Engineer: What is the target, and where is the site?

Analyst: It is a gamma-glutamylcyclotransferase family protein from Gemmiger, possibly just one domain. The site combines a hydrophobic helix face with a neighboring pocket lined by aromatic and polar residues.

Engineer: Here is the target sequence: MMTTNLYLAYGSNLNLSQMHYRCPTAKVVGYTYLPDRKLVFRGSSMGSYLTLDEAPGAYPGVPCGVFEITERDLMFLDLYEGYPRFYRRGTVPVDHIWDVRTRQELSLPCGKMAMVYLMRSGHDLGQPAESYWQTCKQGYTDFGFDPQFLERARLDSQPQ

And the starting design, a 90-residue minibinder: MIKIREFVSDDYKVVVQVNGGDLEVLLKDRDTGRLIQIATYYMEEETATLKTYDEDGELLSSEKITLQTILNFVYSLEDEGFEDVERTPQ

This is the structural model for those sequences.
């Protein structure tokens, strides 16, 4: 029996085709919003990728896909994410999950926690490569998220 | 076959990929592409091997290793001077 955990995706892993491919045992639970954060693209001259900056008071916050993943899925995610040097793991509470198809809220036990990847400090704001952008856009479509969240992240991520 | 990551140094290239459901980490000569070593984690058996090849492509050795040995090698590459040149993160 494999142990499973909740994982929040906010970037290209929202693309269900990609996520099924990377994590064959992962299951979609639903979606949520992560308050007090905002989406930005950060990285290097080789390309920028989504992360979460602190944004106290941001509401509803960042739309996230909620997946149930196995330890095997986690191994693959870590490799794709460049863990531990590019992204680190964080843990956040999840208070509400909605079903992707029905948009109805699911009943949850209190105290649900989920893992999320957070880019390590030291990376500047920047624009995504076109292929990464399109993958994220398809992920937004897959979850029925308002594309303005993603467009806002791009507008907010001008190189300095 | 699915490439996950690629790392380069002056002399070598390391490719991290999935092939047939199994995790593979390949060490290659950067200029010629010659396969020097391959570490494989076999998902169904939950076993891992490291194979080493000579300059003619003949197998020199095959050793049992652990999954953690493979992962530690990948995680150490940037500290060893390799540049991570292909990422597909979230």
């Amino acid at each position: 029996m494999m142990t499973t955990n909740l994982y929040l995706a906010y970037g290209s892993n929202l693309n269900l085709s990609q996520m099924h491919y990377r994590c064959p045992t992962a299951k979609v639970v639903g979606y949520t919003y992560l308050p007090d954060r905002k989406l930005v693209f950060r990285g290097s001259s080789m390309g920028s990728y989504l992360t979460l900056d602190e944004a106290p008071g941001a509401y509803p916050g960042v739309p996230c896909g909620v997946f149930e993943i196995t330890e095997r899925d986690l191994m693959f995610l870590d490799l794709y994410e460049g863990y531990p040097r590019f992204y680190r793991r964080g843990t956040v509470p999840v208070d509400h999950i909605w079903d992707v198809r029905t948009r109805q809220e699911l009943s949850l036990p209190c105290g649900k926690m989920a893992m999320v990847y957070l880019m390590r400090s030291g990376h500047d704001l920047g624009q995504p490569a076109e292929s990464y952008w399109q993958t994220c856009k398809q992920g937004y479509t897959d979850f029925g998220f308002d594309p303005q969240f993603l467009e806002r992240a791009r507008l907010d991520s001008q190189p300095q | 076959m699915i490439k996950i990551r690629e790392f380069v140094s002056d002399d070598y290239k390391v490719v991290v990929q999935v092939n047939g459901g199994d995790l593979e980490v390949l060490l290659k000569d950067r200029d010629t592409g010659r396969l020097i070593q391959i570490a494989t984690y076999y998902m169904e058996e939950e076993t891992a091997t490291l194979k080493t090849y000579d300059e003619d492509g003949e197998l020199l050795s095959s050793e049992k290793i652990t999954l953690q040995t493979i992962l530690n090698f990948v995680y150490s590459l940037e500290d060893e001077g390799f540049e991570d040149v292909e990422r597909t993160p979230q």

Analyst: All structures and binding effects here are computed, and none is measured. In the starting model, the binder's strands and helix cover the target's Met75, Phe76, Leu79 and Tyr80, while its tail, ending in Pro89 and Gln90, reaches into the pocket.

Engineer: With that as the current lead, what does the binder's Met43 to Arg do?

Analyst: It is predicted to weaken binding. This loop methionine rests against the target's Arg72 and Phe76, whereas arginine leaves both for Pro24. A positive charge probably sits poorly beside Arg72, so Met43 stays.

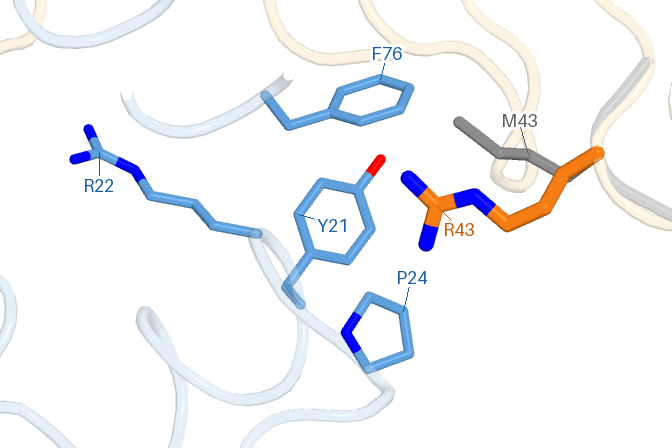
Met43 to Arg near the target's Pro24 and Phe76, with the old binder overlaid on the new pose, the old side chain gray, the new orange and target residues blue. Dashes in these pictures mark polar contacts in a single prediction; some don't hold up in repeat predictions, and the text doesn't count them.

Engineer: What about Ile4 to Arg, Glu78 to Lys and Pro89 to Ala together?

Analyst: That mutant is predicted to bind far worse, with no reliable placement on the target. In the current lead, Ile4 lies on the target's Leu79 and Tyr80, Glu78 forms a salt bridge with its Arg85, and Pro89 nestles among its aromatic rings. Any of these edits could be responsible.

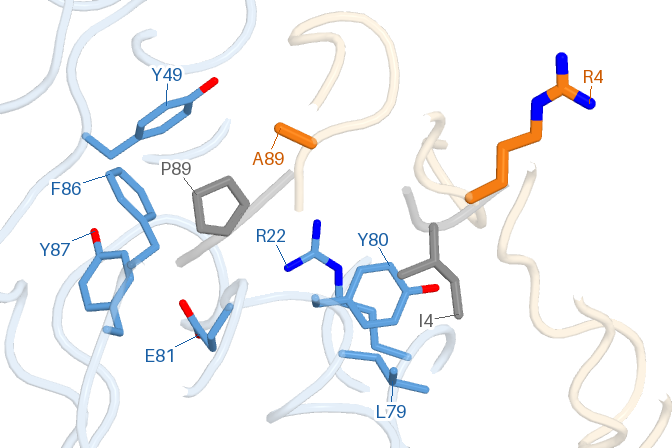
Pro89 to Ala and Ile4 to Arg, overlaid on the earlier pose, with the target's Tyr49, Leu79, Tyr80 and Phe86.

Engineer: And Glu78 to Arg alone?

Analyst: Predicted binding weakens. The new side chain on the binder's helix still touches the target's Arg85, but the salt bridge is gone, and like charges presumably repel. The binder's Thr88 also loses its hydrogen bonds to the target's Arg22.

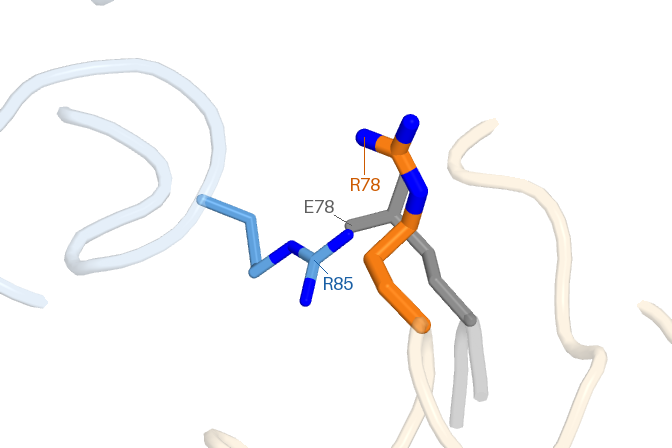
Glu78 to Arg beside the target's Arg85.

Engineer: How does Ile4 to Arg fare with Val85 to Phe?

Analyst: The pair is predicted to weaken binding greatly, leaving no trustworthy pose. The binder's Val85, on a strand, only grazes the target's Met46. Putting a charge at position 4, against a hydrophobic patch, is a plausible cause, though neither edit is isolated.

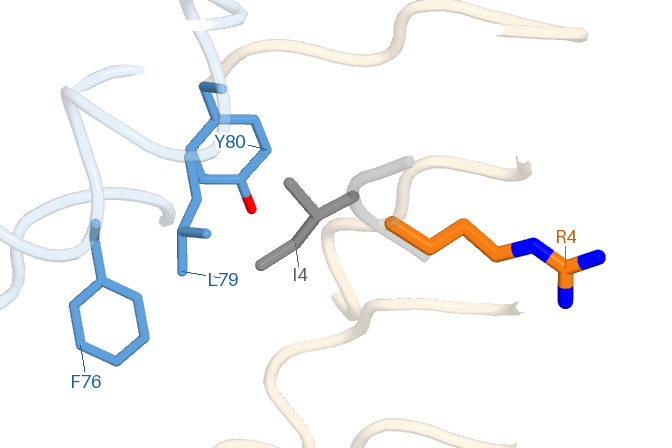
Ile4 to Arg, overlaid on the earlier pose, with the target's Phe76, Leu79 and Tyr80.

Engineer: What happens with Arg87 to Leu, in the binder's tail?

Analyst: It is predicted to strengthen binding, and this mutant becomes the current lead. Both side chains lean on the target's Phe86. Leucine probably suits that spot because it offers the ring a nonpolar surface without a charge that needs water around it.

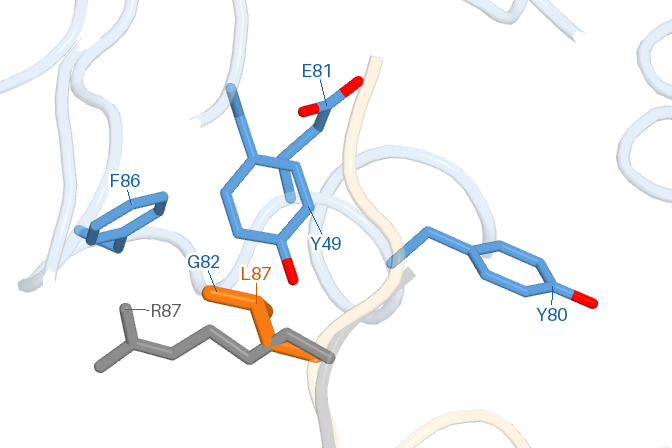
Arg87 to Leu with the target's Tyr49, Tyr80 and Phe86.

Engineer: And Ile4 to Val, on the first strand?

Analyst: The mutant is predicted to bind much worse. Valine still reaches the target's Leu79 and Tyr80, but the binder's Arg5 loses its packing on Leu79, and its Val18 leaves the target's Phe76. Removing a single carbon seems enough to change how the sheet sits.

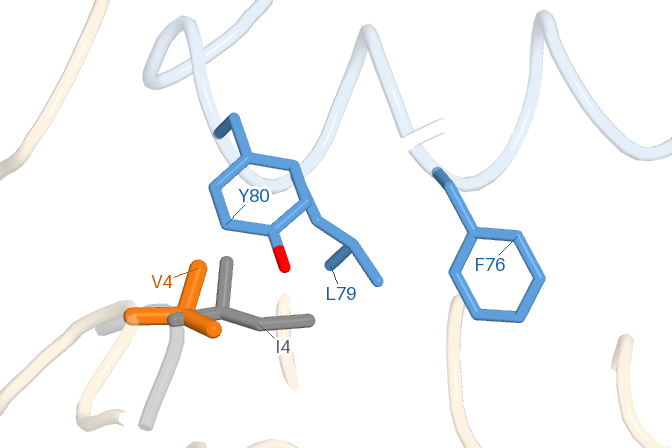
Ile4 to Val against the target's Phe76, Leu79 and Tyr80.

Engineer: What does Thr88 to His do?

Analyst: Predicted binding is about the same, so the current lead stands. This tail threonine hydrogen-bonds to the target's Arg22 through both backbone and side chain. Histidine keeps only the backbone bond, suggesting the other is dispensable.

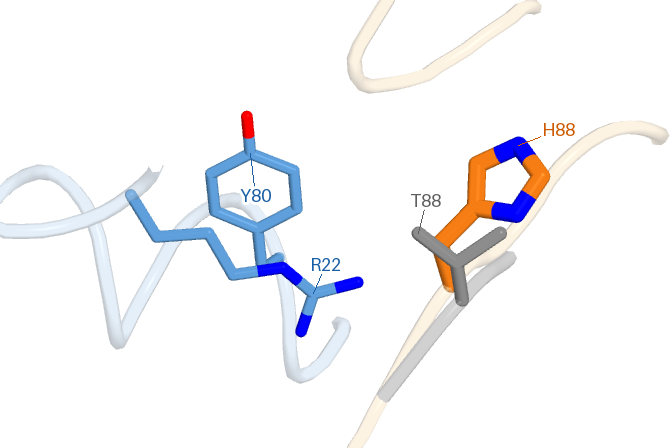
Thr88 to His near the target's Arg22 and Tyr80.

Engineer: Suppose Ile4 to Phe comes with Leu71 to His?

Analyst: Together they are predicted to weaken binding. Phenylalanine keeps the contacts with the target's Leu79 and Tyr80. Histidine, on the binder's helix, stays on the target's Met75 but trades Leu79 for a hydrogen bond to Asp78. Either added bulk or added polarity might disturb the hydrophobic fit.

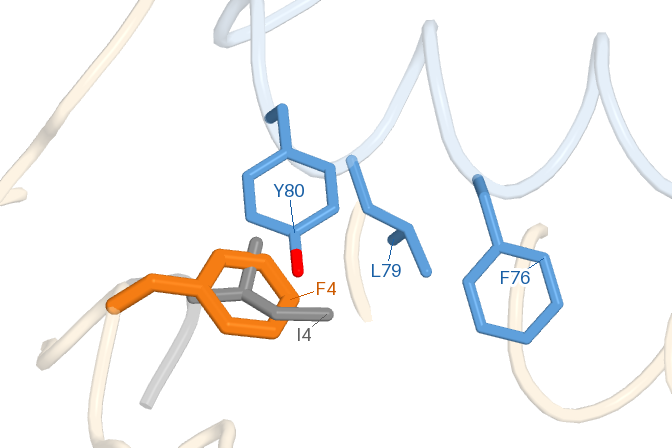
Ile4 to Phe with the target's Phe76, Leu79 and Tyr80.

Engineer: What about Val8 to Ile, Val18 to Ala and Ser62 to Asp?

Analyst: This mutant is predicted to bind better, and all three strand edits join the current lead. Ala18 touches the target's Phe76 as valine did, while positions 8 and 62 have no lasting contact with the target before or after. The contacts do not explain the gain or single out an edit.

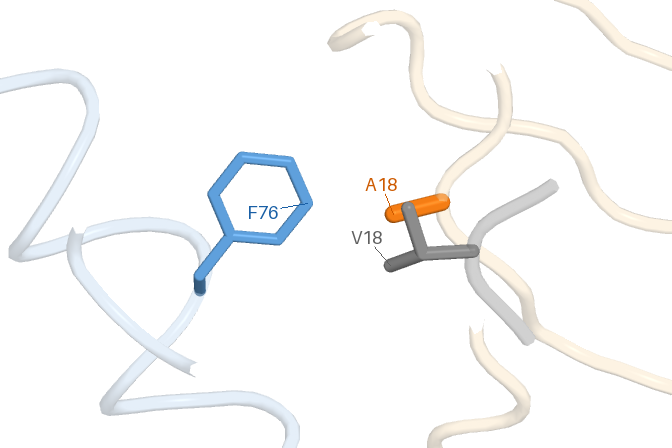
Val18 to Ala beside the target's Phe76.

Engineer: And Tyr41 to Phe with Gln90 to Pro?

Analyst: The prediction is weaker binding. Strand position 41 goes from brushing the target's Met75 to resting on its Arg72. Gln90 hydrogen-bonds to the target's Tyr7 and the backbone of its Tyr10 and Gly11. Proline gives those up and takes over the aromatic contacts that Pro89 makes in the current lead. That shift of the tail may be costly, though Phe41 could contribute.

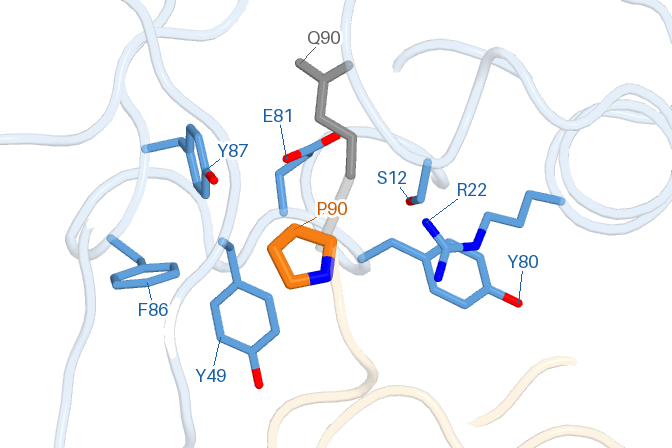
Gln90 to Pro among the target's Ser12, Tyr49, Glu81, Phe86 and Tyr87.

Engineer: How does Ile4 to Leu compare?

Analyst: It is predicted to bind worse. Both residues touch the target's Phe76, Leu79 and Tyr80, so the contacts give no explanation. Isoleucine branches next to the backbone, which suits a strand, and is longer than valine; the fit may need both features.

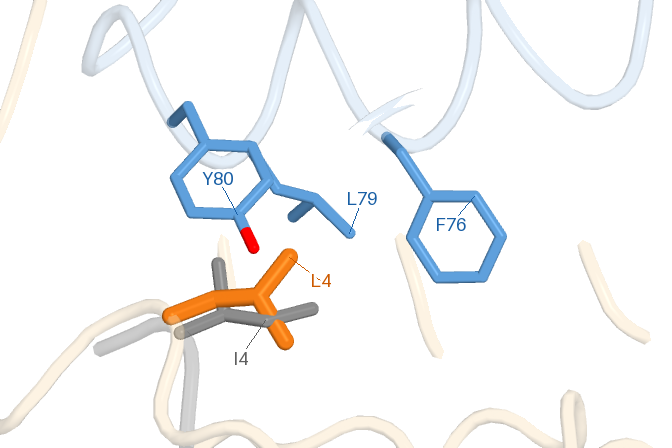
Ile4 to Leu against the target's Phe76, Leu79 and Tyr80.

Engineer: What comes of Leu71 to Asp, Leu87 to Phe and Thr88 to Val?

Analyst: They are predicted to weaken binding sharply. Asp71 loses leucine's light contact with the target's Met75 and Leu79. The binder's Phe87 keeps the target's Phe86 but loses Met46, and Val88 makes neither hydrogen bond to the target's Arg22. A charge beside the hydrophobic patch and a looser tail could both matter.

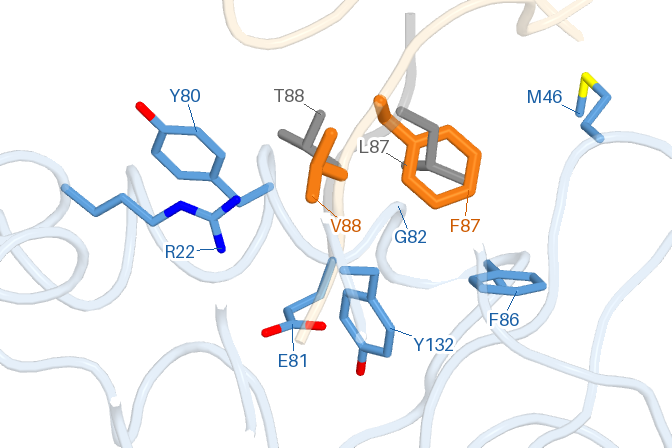
Leu87 to Phe and Thr88 to Val near the target's Arg22, Met46, Tyr80 and Phe86.

Engineer: And Asp79 to Leu with Gln90 to Met?

Analyst: Binding is predicted to worsen. Leucine on the binder's helix cannot keep aspartate's salt bridge to the target's Arg85. Methionine lies against the target's Ala9, Tyr10 and Gly11 and retains the backbone hydrogen bonds, but lacks those of glutamine's amide. Both edits remove polar pairings, and their costs cannot be separated.

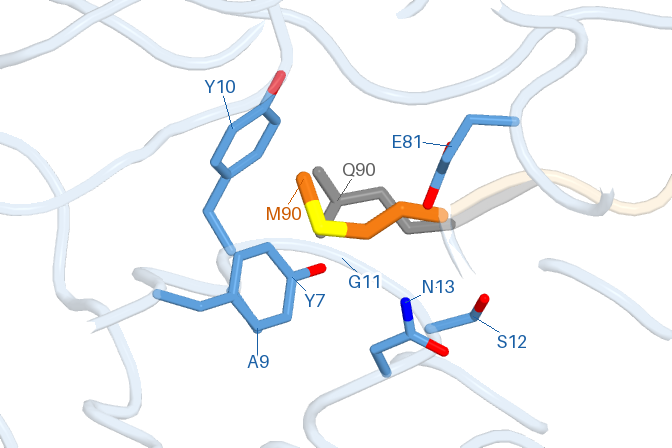
Gln90 to Met beside the target's Tyr7, Ala9, Tyr10 and Gly11.

Engineer: What about Glu45 to Asp?

Analyst: It leaves predicted binding essentially unchanged and is not carried forward. This loop position keeps its charge and makes no steady contact with the target in either form.

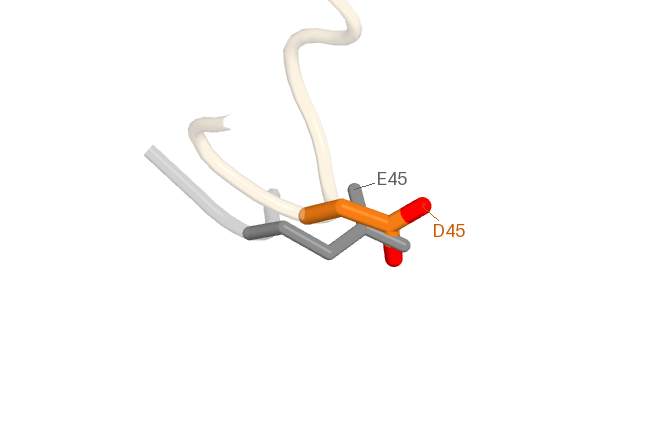
Glu45 to Asp, with no target residue close enough to be drawn.

Engineer: And Lys28 to Phe with Glu86 to Phe?

Analyst: The pair is predicted to strengthen binding, giving a new current lead. Both sit on binder strands. Position 28 stays clear of the target, and position 86 gains only a glancing contact with its Met46. Elsewhere, the binder's Leu23 picks up the target's Phe76 as Ala18 loses it. These changes do not clearly account for the gain.

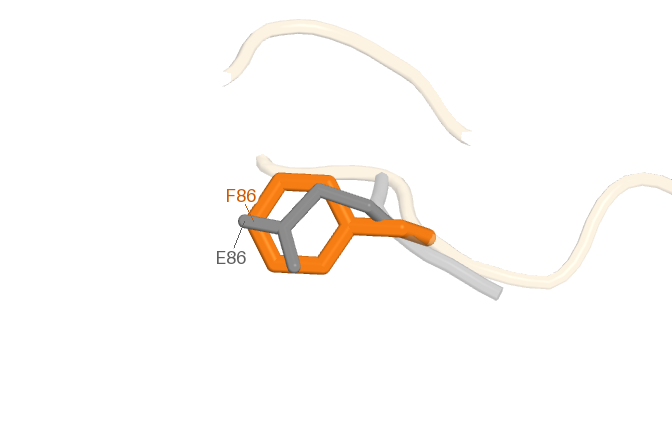
Glu86 to Phe, with no target residue close enough to be drawn.

Engineer: What do Pro89 to Asp and Gln90 to Met do?

Analyst: That mutant is predicted to bind worse. Asp89 leaves proline's place against the target's Tyr49, Glu81, Phe86 and Tyr87, and hydrogen-bonds to its Thr135. Met90 moves into the vacancy, abandoning glutamine's bonds to the target's Tyr10 and Gly11. The tail apparently fits less well in this arrangement.

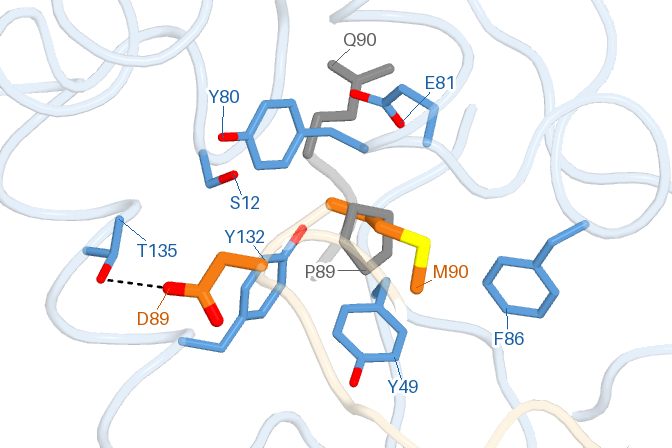
Pro89 to Asp and Gln90 to Met with the target's Tyr49, Glu81, Phe86 and Thr135.

Engineer: And Ile4 to Leu with Gln90 to His?

Analyst: Weaker binding is predicted. Leu4 keeps isoleucine's partners. His90 gains hydrogen bonds to the target's Ser12 and Glu81 but loses those to Tyr10 and Gly11, and the binder's Glu78 loses its salt bridge. Leu4 alone lowers predicted binding in an earlier lead, so histidine's own effect is uncertain.

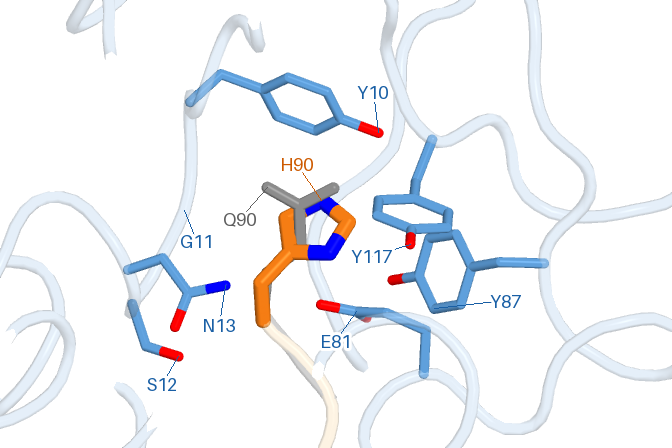
Gln90 to His among the target's Tyr10, Gly11, Ser12, Glu81 and Tyr117.

Engineer: Which design is best overall?

Analyst: The current lead, which carries Val8 to Ile, Val18 to Ala, Lys28 to Phe, Ser62 to Asp, Glu86 to Phe and Arg87 to Leu. It is predicted to bind far better than the start, with a confidently modelled interface.

Its sequence is: MIKIREFISDDYKVVVQANGGDLEVLLFDRDTGRLIQIATYYMEEETATLKTYDEDGELLSDEKITLQTILNFVYSLEDEGFEDVFLTPQ

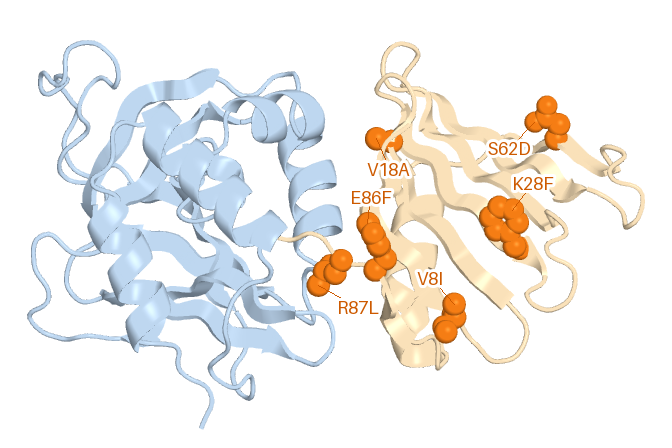
The final complex, with the target pale blue, the binder pale orange and side chains that differ from the start as orange spheres.

Engineer: So what does this target want from a binder?

Analyst: The predictions favor nonpolar cover for the target's Met75, Phe76, Leu79 and Tyr80, supplied by the binder's Ile4, Leu23, Met43, Leu67 and Leu71. Position 4 is exacting, with isoleucine preferred even to valine or leucine. The target's Arg85 calls for acidic partners at binder positions 78 and 79, with the clearer evidence at 78.

In the tail, the predictions favor leucine at 87 against the target's Phe86, and a backbone hydrogen bond from 88 to its Arg22. They also support keeping Pro89 among the aromatic rings and Gln90's amide in the pocket, though those two change only alongside other edits. They argue against arginine at 43, 78 or 87, charged or polar groups on the hydrophobic patch, and edits that shift the tail from its seat.